Interviewer: What is the target?

Designer: A YCII-related domain-containing protein from Actinoplanes auranticolor, possibly just one domain of it. The site is a helix and its neighboring strands and loops, and the binder is a nanobody.

Interviewer: The target sequence is: MKFMLLIYSSTEAGDARSWPEQDQRSKGRAALVEELFDSGEYVDGNMLASLDRSRTVQVDARSATDGPYLEAEGYLAGYDVVDCENLHRAEAIAARLSDATSCVVEIRPIMHFGSDLVTGV

The starting nanobody is: QVQLQESGGGLVQAGESLRLSCAASGGTRFVVAMGWFRQAPGKEREFVASIDTDGDKTYAMDFVKGRFTISRDNSKNTLYLQMNSLKPEDTAVYYCAARHRFGFWGEEGGYAYWGQGTQVTVSS

Co-folded model of the target and the binder:
């Protein structure tokens, strides 16, 4: 089953300057992704560019607008897509990702074709 | 995990040269760039130079152009910084860093792995 893991950072925690001797967490996502490659559970993922480089297009707009659609205290910093056994496994991966990055991780099940009637998602 | 170890720092007089080395080991399959950063006492860490692992394109800050040359030896996973015409303002701790495809932090653009640093001191 495929899940999108949405990594939300805050300006207080996720944007804090860190360097190798003070923040070992900077390599935590990299280590986790390498493990998921080795287990066959990793599909894709990226860090997103800074929020001020975003653009928004809405239904009735004739051009895109600068900035994100949602103005929240946190921002979407990146994502990972995993293919794993079930939601419980996705939650375990997301918990490790959240701990490694000090970010909030939102799990979104990805709509699936072919086997959805058999597996229930 | 990528592990990085710097060497070649020391005390030199202004106008002299040093060559820094950084040995990379461990899981390097997702390393996409290597670079040098420096931090002087009381200052923030600053980027010095980098080299991409794909195509060997190099980048350097204007304050070191013509004096510092970055290079690497792919067969040894070793990064070099040749520092010529050293000035007292080049005095800093120099850090080797590796950019990981899946690195996740800050303004440093995915530089997830860092060495312990090597001290360079340039006396006037």
């Amino acid at each position: 089953m495929k899940f999108m893991l949405l990594i939300y950072s805050s300006t207080e925690a996720g944007d804090a300057r860190s360097w190798p001797e003070q923040d070992q967490r900077s390599k935590g996502r990299a280590a986790l992704v390498e493990e998921l490659f080795d287990s066959g559970e990793y599909v894709d993922g990226n860090m997103l560019a800074s929020l001020d480089r975003s653009r928004t297009v809405q239904v009735d707009a004739r051009s895109a607008t600068d900035g994100p659609y949602l103005e929240a205290e946190g921002y979407l910093a990146g994502y990972d897509v995993v293919d794993c056994e079930n939601l419980h496994r996705a939650e375990a991966i997301a918990a490790r990702l959240s701990d490694a990055t000090s970010c909030v991780v939102e799990i979104r099940p990805i709509m699936h074709f072919g086997s959805d009637l058999v597996t229930g998602v | 995990q990528v592990q990085l170890q710097e060497s070649g720092g020391g005390l030199v007089q202004a106008g002299e040269s040093l060559r820094l080395s950084c040995a990379a080991s461990g899981g390097t399959r997702f390393v996409v760039a290597m670079g040098w950063f420096r931090q002087a006492p009381g200052k923030e860490r600053e980027f010095v130079a980098s080299i991409d692992t794909d195509g060997d394109k190099t980048y350097a800050m204007d304050f070191v152009k013509g004096r510092f040359t970055i290079s690497r030896d792919n067969s040894k996973n070793t990064l070099y910084l040749q520092m010529n015409s050293l000035k007292p303002e080049d005095t800093a701790v120099y850090y080797c860093a590796a950019r990981h495809r899946f690195g996740f932090w800050g303004e440093e653009g995915g530089y997830a792995y860092w060495g312990q640093g090597t001290q360079v001191t340039v006396s006037s």

How do they meet?

Designer: Mainly through the binder's CDR3, with help from CDR1 and the framework. Numbering runs sequentially along each chain. All structures and outcomes here are computed predictions, with no measured affinity behind them.

Interviewer: The first round is E108R, in CDR3.

Designer: It ranks better and becomes the baseline, the design to beat. Glu108 only grazes the target's Arg17, whereas Arg108 lies against the target's Trp19, plausibly because a positive charge suits an aromatic face. The pose also shifts: the binder's Arg45 leaves Trp19, and its Trp114 trades the target's Pro20 for a hydrogen bond to Asp23.

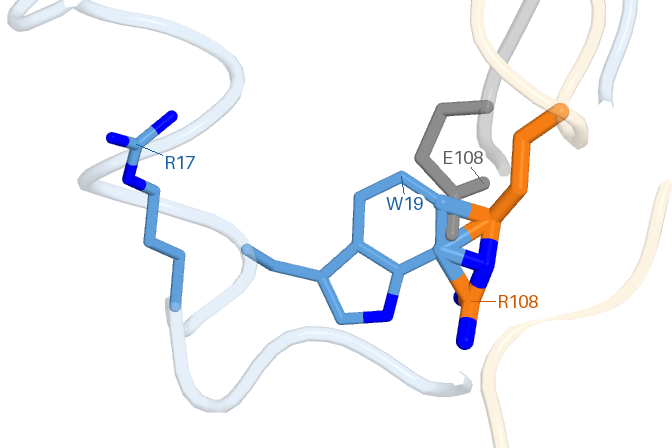
E108R beside the target's Arg17 and Trp19, with the old side chain gray, the new one orange and target residues blue. The close-ups each come from a single predicted structure, whose polar contacts are dashed; the text goes by what most predictions agree on, which may be fewer bonds.

Interviewer: What about V31I+F102Y+G106S, spanning CDR1 and CDR3?

Designer: A predicted gain, and all three carry forward. Tyr102 keeps the phenylalanine's contacts with the target's Arg29, Val33 and Tyr42, reaches its Phe37, and makes a backbone hydrogen bond with its Ala30. The binder's position 31 stays off the target, and Ser106 just brushes the target's Gln22. Tyrosine is a tempting explanation, but the swaps come together and salt bridges rearrange too.

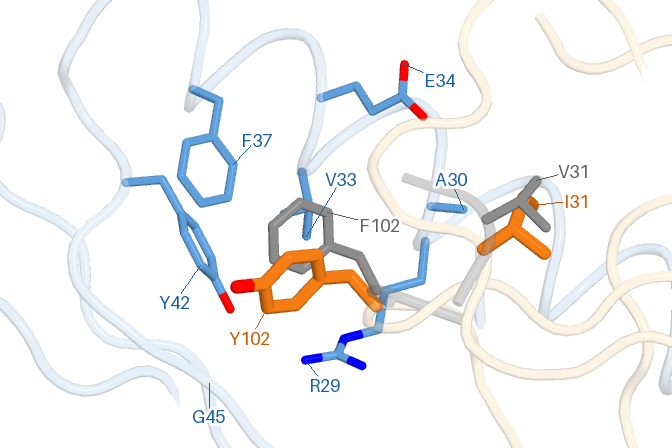
F102Y and V31I, with the target's Arg29, Ala30, Val33, Phe37 and Tyr42.

Interviewer: And F30M+R101P+S106V, in the same loops?

Designer: That ranks far worse, with no reliable pose. In the baseline, the binder's Phe30 rests against the target's Glu34 and Phe37, and Arg101 hydrogen-bonds to the target's Asn46 and Gly45 backbone. Proline cannot donate those bonds and methionine lacks the ring, but the blame can't be divided.

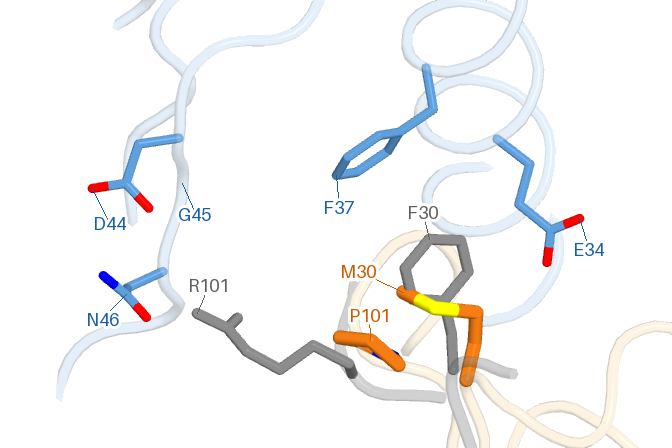
R101P and F30M laid onto the earlier pose, near the target's Glu34, Phe37, Gly45 and Asn46.

Interviewer: G27N, in CDR1?

Designer: It is predicted to be harmless, with no gain, so the baseline stays. Glycine and asparagine both merely skim the target's Glu34, as expected at the interface's edge.

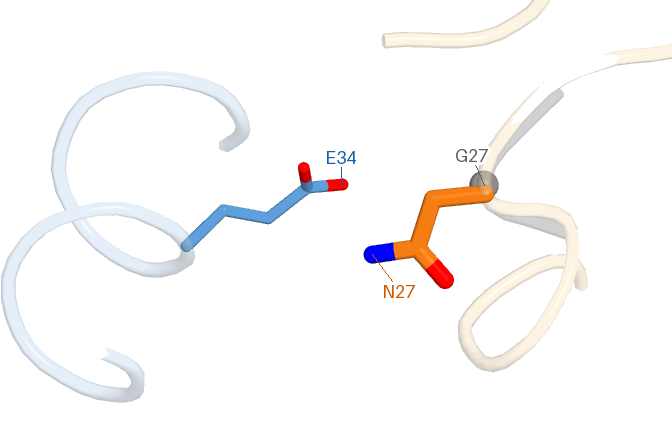
G27N beside the target's Glu34.

Interviewer: Next is H100N+G103W+E107W, all in CDR3.

Designer: A large predicted loss, and the complex can't be placed confidently. The baseline's His100 touches the target's Ala30 and hydrogen-bonds to Glu34. The binder's Gly103 bonds through its backbone to the target's Arg29, and Glu107 engages the target's Ser50 and Arg53. Tryptophans may crowd this snug loop, and the swaps also remove the histidine ring and an acidic partner.

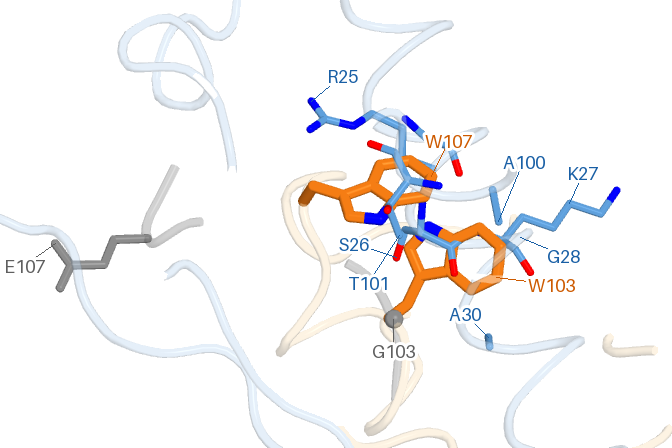
G103W and E107W laid onto the earlier pose, near the target's Asp23, Ser26, Lys27 and Ala30.

Interviewer: What does R29K do in CDR1?

Designer: It ranks about the same and isn't kept. The binder's arginine only brushes the target's Phe37, and lysine makes no lasting contact, so little seems at stake.

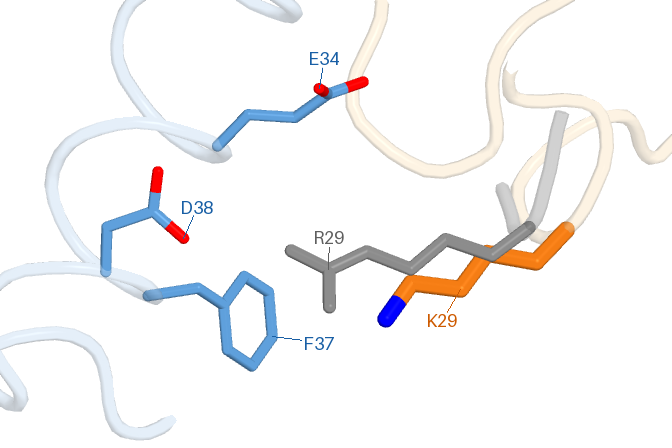
R29K with the target's Glu34, Phe37 and Asp38.

Interviewer: And Y102M, in CDR3?

Designer: It is predicted to bind far worse. Methionine still reaches the target's Arg29, Val33 and Tyr42 and adds Gly45, but loses Phe37 and the backbone bond with Ala30. This lone swap suggests that a flexible hydrophobic chain can't replace a broad, rigid ring here.

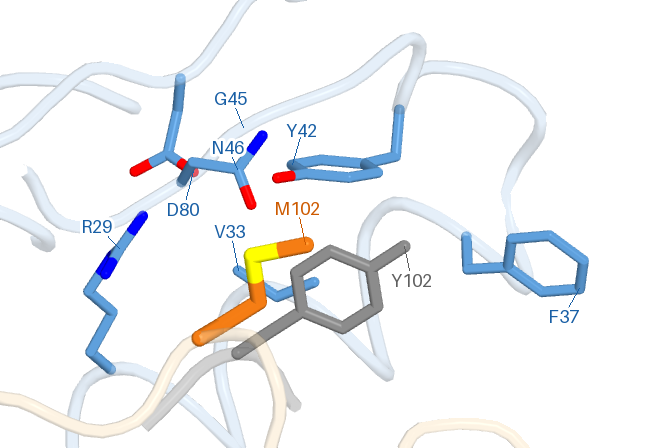
Y102M among the target's Arg29, Val33, Phe37, Tyr42 and Gly45.

Interviewer: Then G27Y+F104M+Y113E, across CDR1 and CDR3?

Designer: No real change in rank, so the baseline holds. The binder's Tyr27 hydrogen-bonds to the target's Asp38, and Glu113 lies against the target's Lys27. Met104 keeps most of the phenylalanine's contacts, including the target's Met47 and Thr101, but loses Cys103. The binder's His100 and Tyr102 also shed some packing, so gains and losses may cancel.

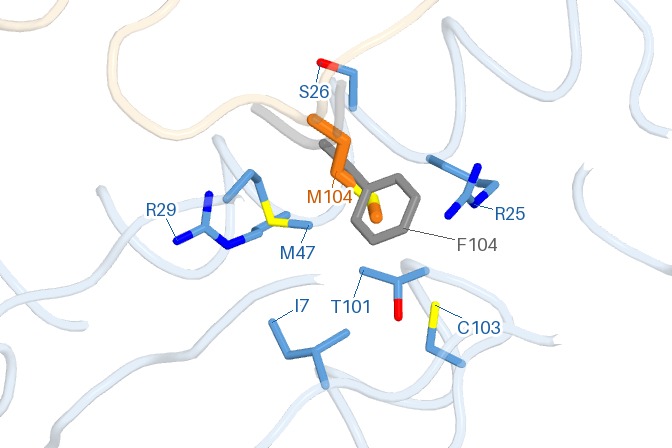
F104M with the target's Arg25, Ser26, Met47, Thr101 and Cys103.

Interviewer: How does W105P fare, in CDR3?

Designer: It is predicted to be helpful and joins the baseline. Both residues touch the target's Met47, and the binder's Glu107 loses its salt bridge to the target's Arg53, so contacts don't explain the gain. Proline may stiffen the loop in a suitable shape.

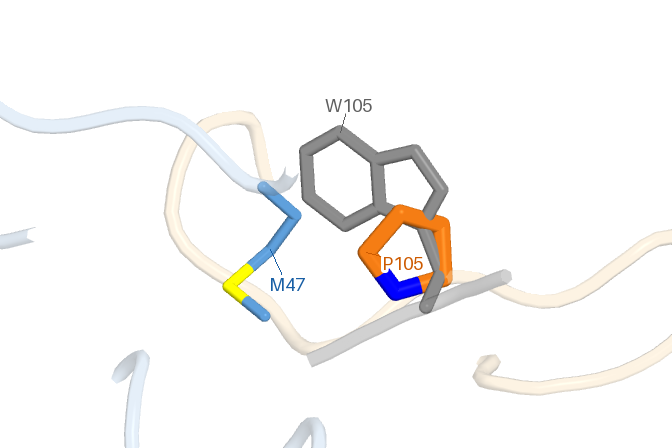
W105P beside the target's Met47.

Interviewer: What about R101L+F104E+S106H, again in CDR3?

Designer: The design ranks far worse. Leu101 drops the bonds to the target's Gly45 and Asn46. Glu104 holds only the target's Ser26, giving up Arg25, Met47, Thr101 and Cys103; a charge probably suits this partly hydrophobic pocket poorly. His106 gains a hydrogen bond to the target's Asp23, which doesn't rescue the combination.

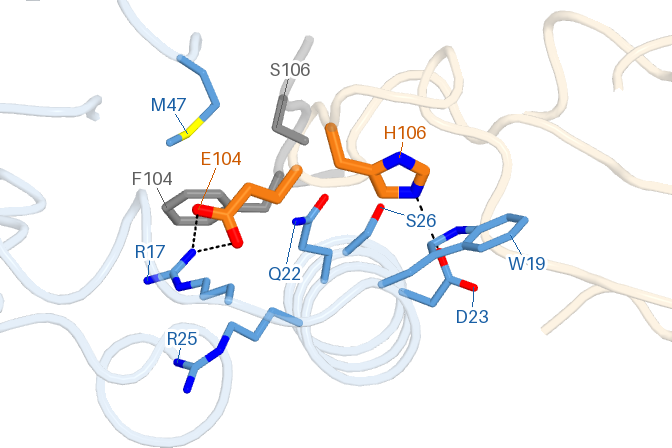
F104E and S106H, with the target's Gln22, Asp23, Arg25, Ser26 and Met47.

Interviewer: R29Y+Y102L+A112R, in CDR1 and CDR3?

Designer: Predicted to be very harmful, leaving no trustworthy pose. Losing the binder's ring at 102 echoes the methionine round. Its Ala112 also sits against the target's Ser26 and Lys27, where arginine could bring crowding and repulsion. Neither explanation is isolated.

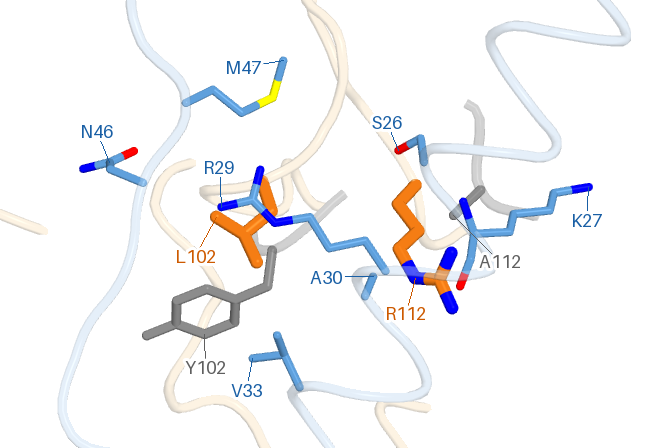
Y102L and A112R, with the target's Ser26, Lys27, Arg29 and Val33.

Interviewer: And G103A, in CDR3?

Designer: Neither a predicted gain nor a loss, and glycine stays. Alanine trades the backbone bond to the target's Arg29 for contact with Ser26, while the binder's Gly110 loses its bonds to the target's Asp23 and Ser26. The loop apparently adjusts around a methyl group.

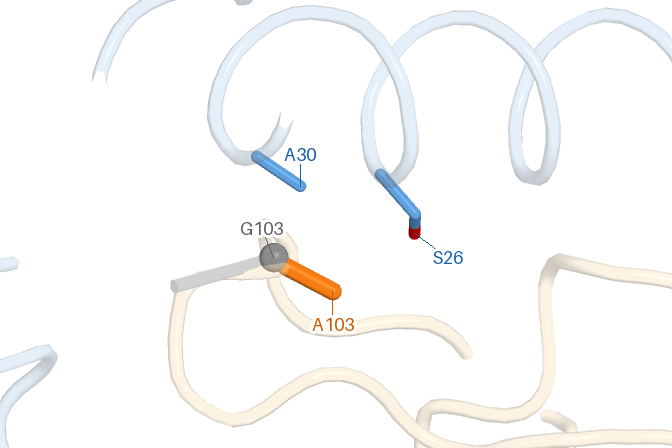
G103A near the target's Ser26 and Ala30.

Interviewer: Next, F30N+G103R+Y113L, in CDR1 and CDR3.

Designer: It is predicted to bind much worse, with no dependable pose. The binder loses the Phe30 ring that meets the target's Phe37, and again gets a bulky residue at 103. Either could be responsible. Its Tyr113 has only slight contacts to lose.

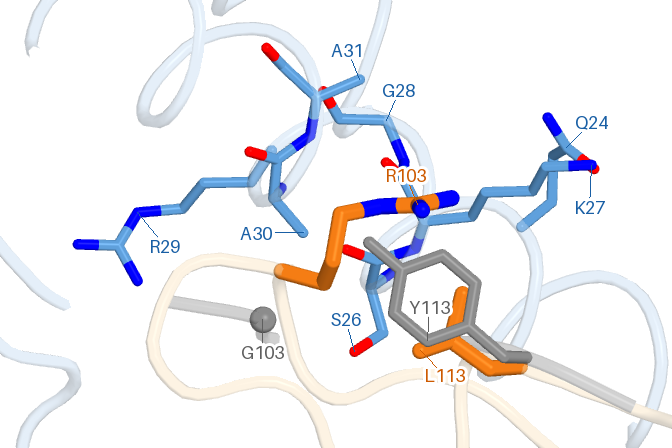
G103R and Y113L laid onto the earlier pose, near the target's Ser26, Lys27, Arg29 and Ala30.

Interviewer: R99K, in CDR3?

Designer: It ranks level with the baseline and isn't adopted. Neither side chain engages the target, and the charge is preserved.

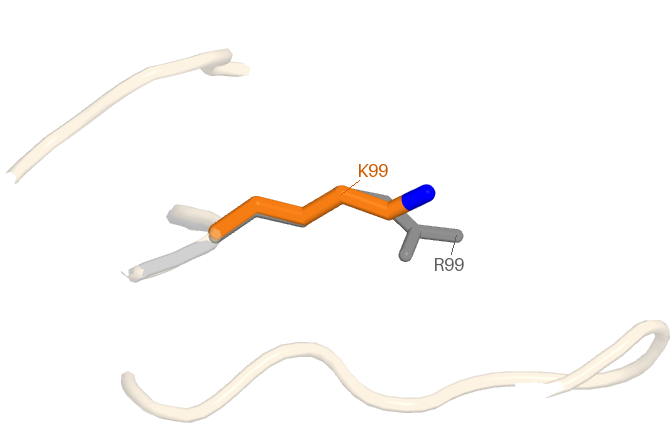
R99K, with no target residue close enough to draw.

Interviewer: And D56G, in CDR2?

Designer: Predicted to be harmless, but no improvement, so aspartate stays. The position is away from the target before and after.

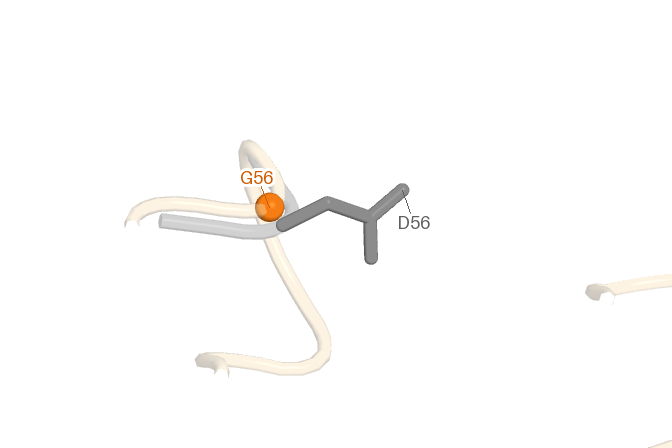
D56G, with no target residue near enough to show.

Interviewer: What about F30N+F104Y+A112G, in CDR1 and CDR3?

Designer: A large predicted loss, with the pose uncertain. The binder gives up its Phe30 ring and the Ala112 methyl beside the target's Lys27, and adds a hydroxyl where Phe104 meets the target's Met47 and Cys103. Any of these might hurt.

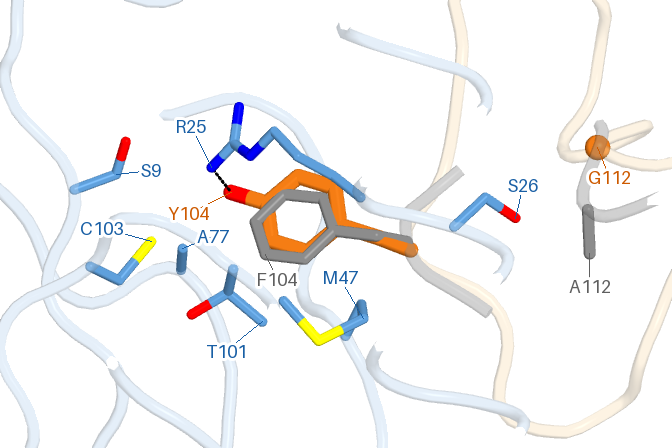
F104Y and A112G, with the target's Arg25, Ser26, Met47, Thr101 and Cys103.

Interviewer: Which design comes out best overall?

Designer: The one carrying V31I+F102Y+W105P+G106S+E108R, which ranks far better than the start and has a confidently predicted interface. Its sequence is: QVQLQESGGGLVQAGESLRLSCAASGGTRFIVAMGWFRQAPGKEREFVASIDTDGDKTYAMDFVKGRFTISRDNSKNTLYLQMNSLKPEDTAVYYCAARHRYGFPSERGGYAYWGQGTQVTVSS

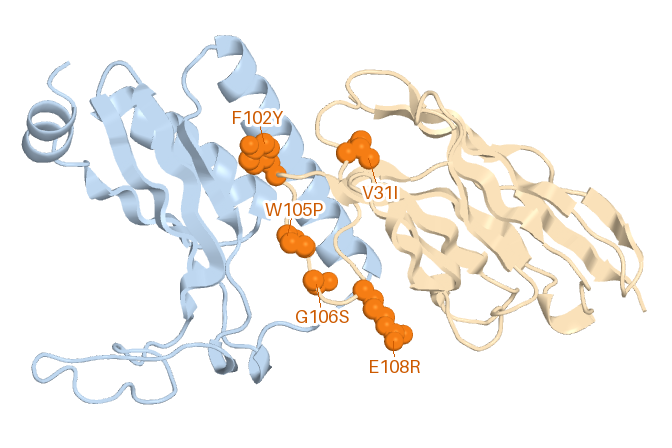
The final complex, with the target pale blue, the binder pale orange and side chains that differ from the start as orange spheres.

Interviewer: So what does this target want from a binder?

Designer: The predictions favor an aromatic ring at the binder's 102, against the target's Val33, Phe37 and Tyr42, and a hydrophobic residue at 104, against its Met47 and Thr101. They prefer proline to tryptophan at 105 and arginine to glutamate at 108, although Arg108's contact with the target's Trp19 doesn't persist.

They also favor keeping the binder's Phe30 and His100 beside the target's Glu34, Arg101 bonding to the target's Gly45 and Asn46, and small residues at 103 and 112, near the helix. The clearest thing to avoid is losing the ring at 102. Bulk at 103, charge at 104 and replacing Phe30 also look risky, though that evidence comes only from combined swaps.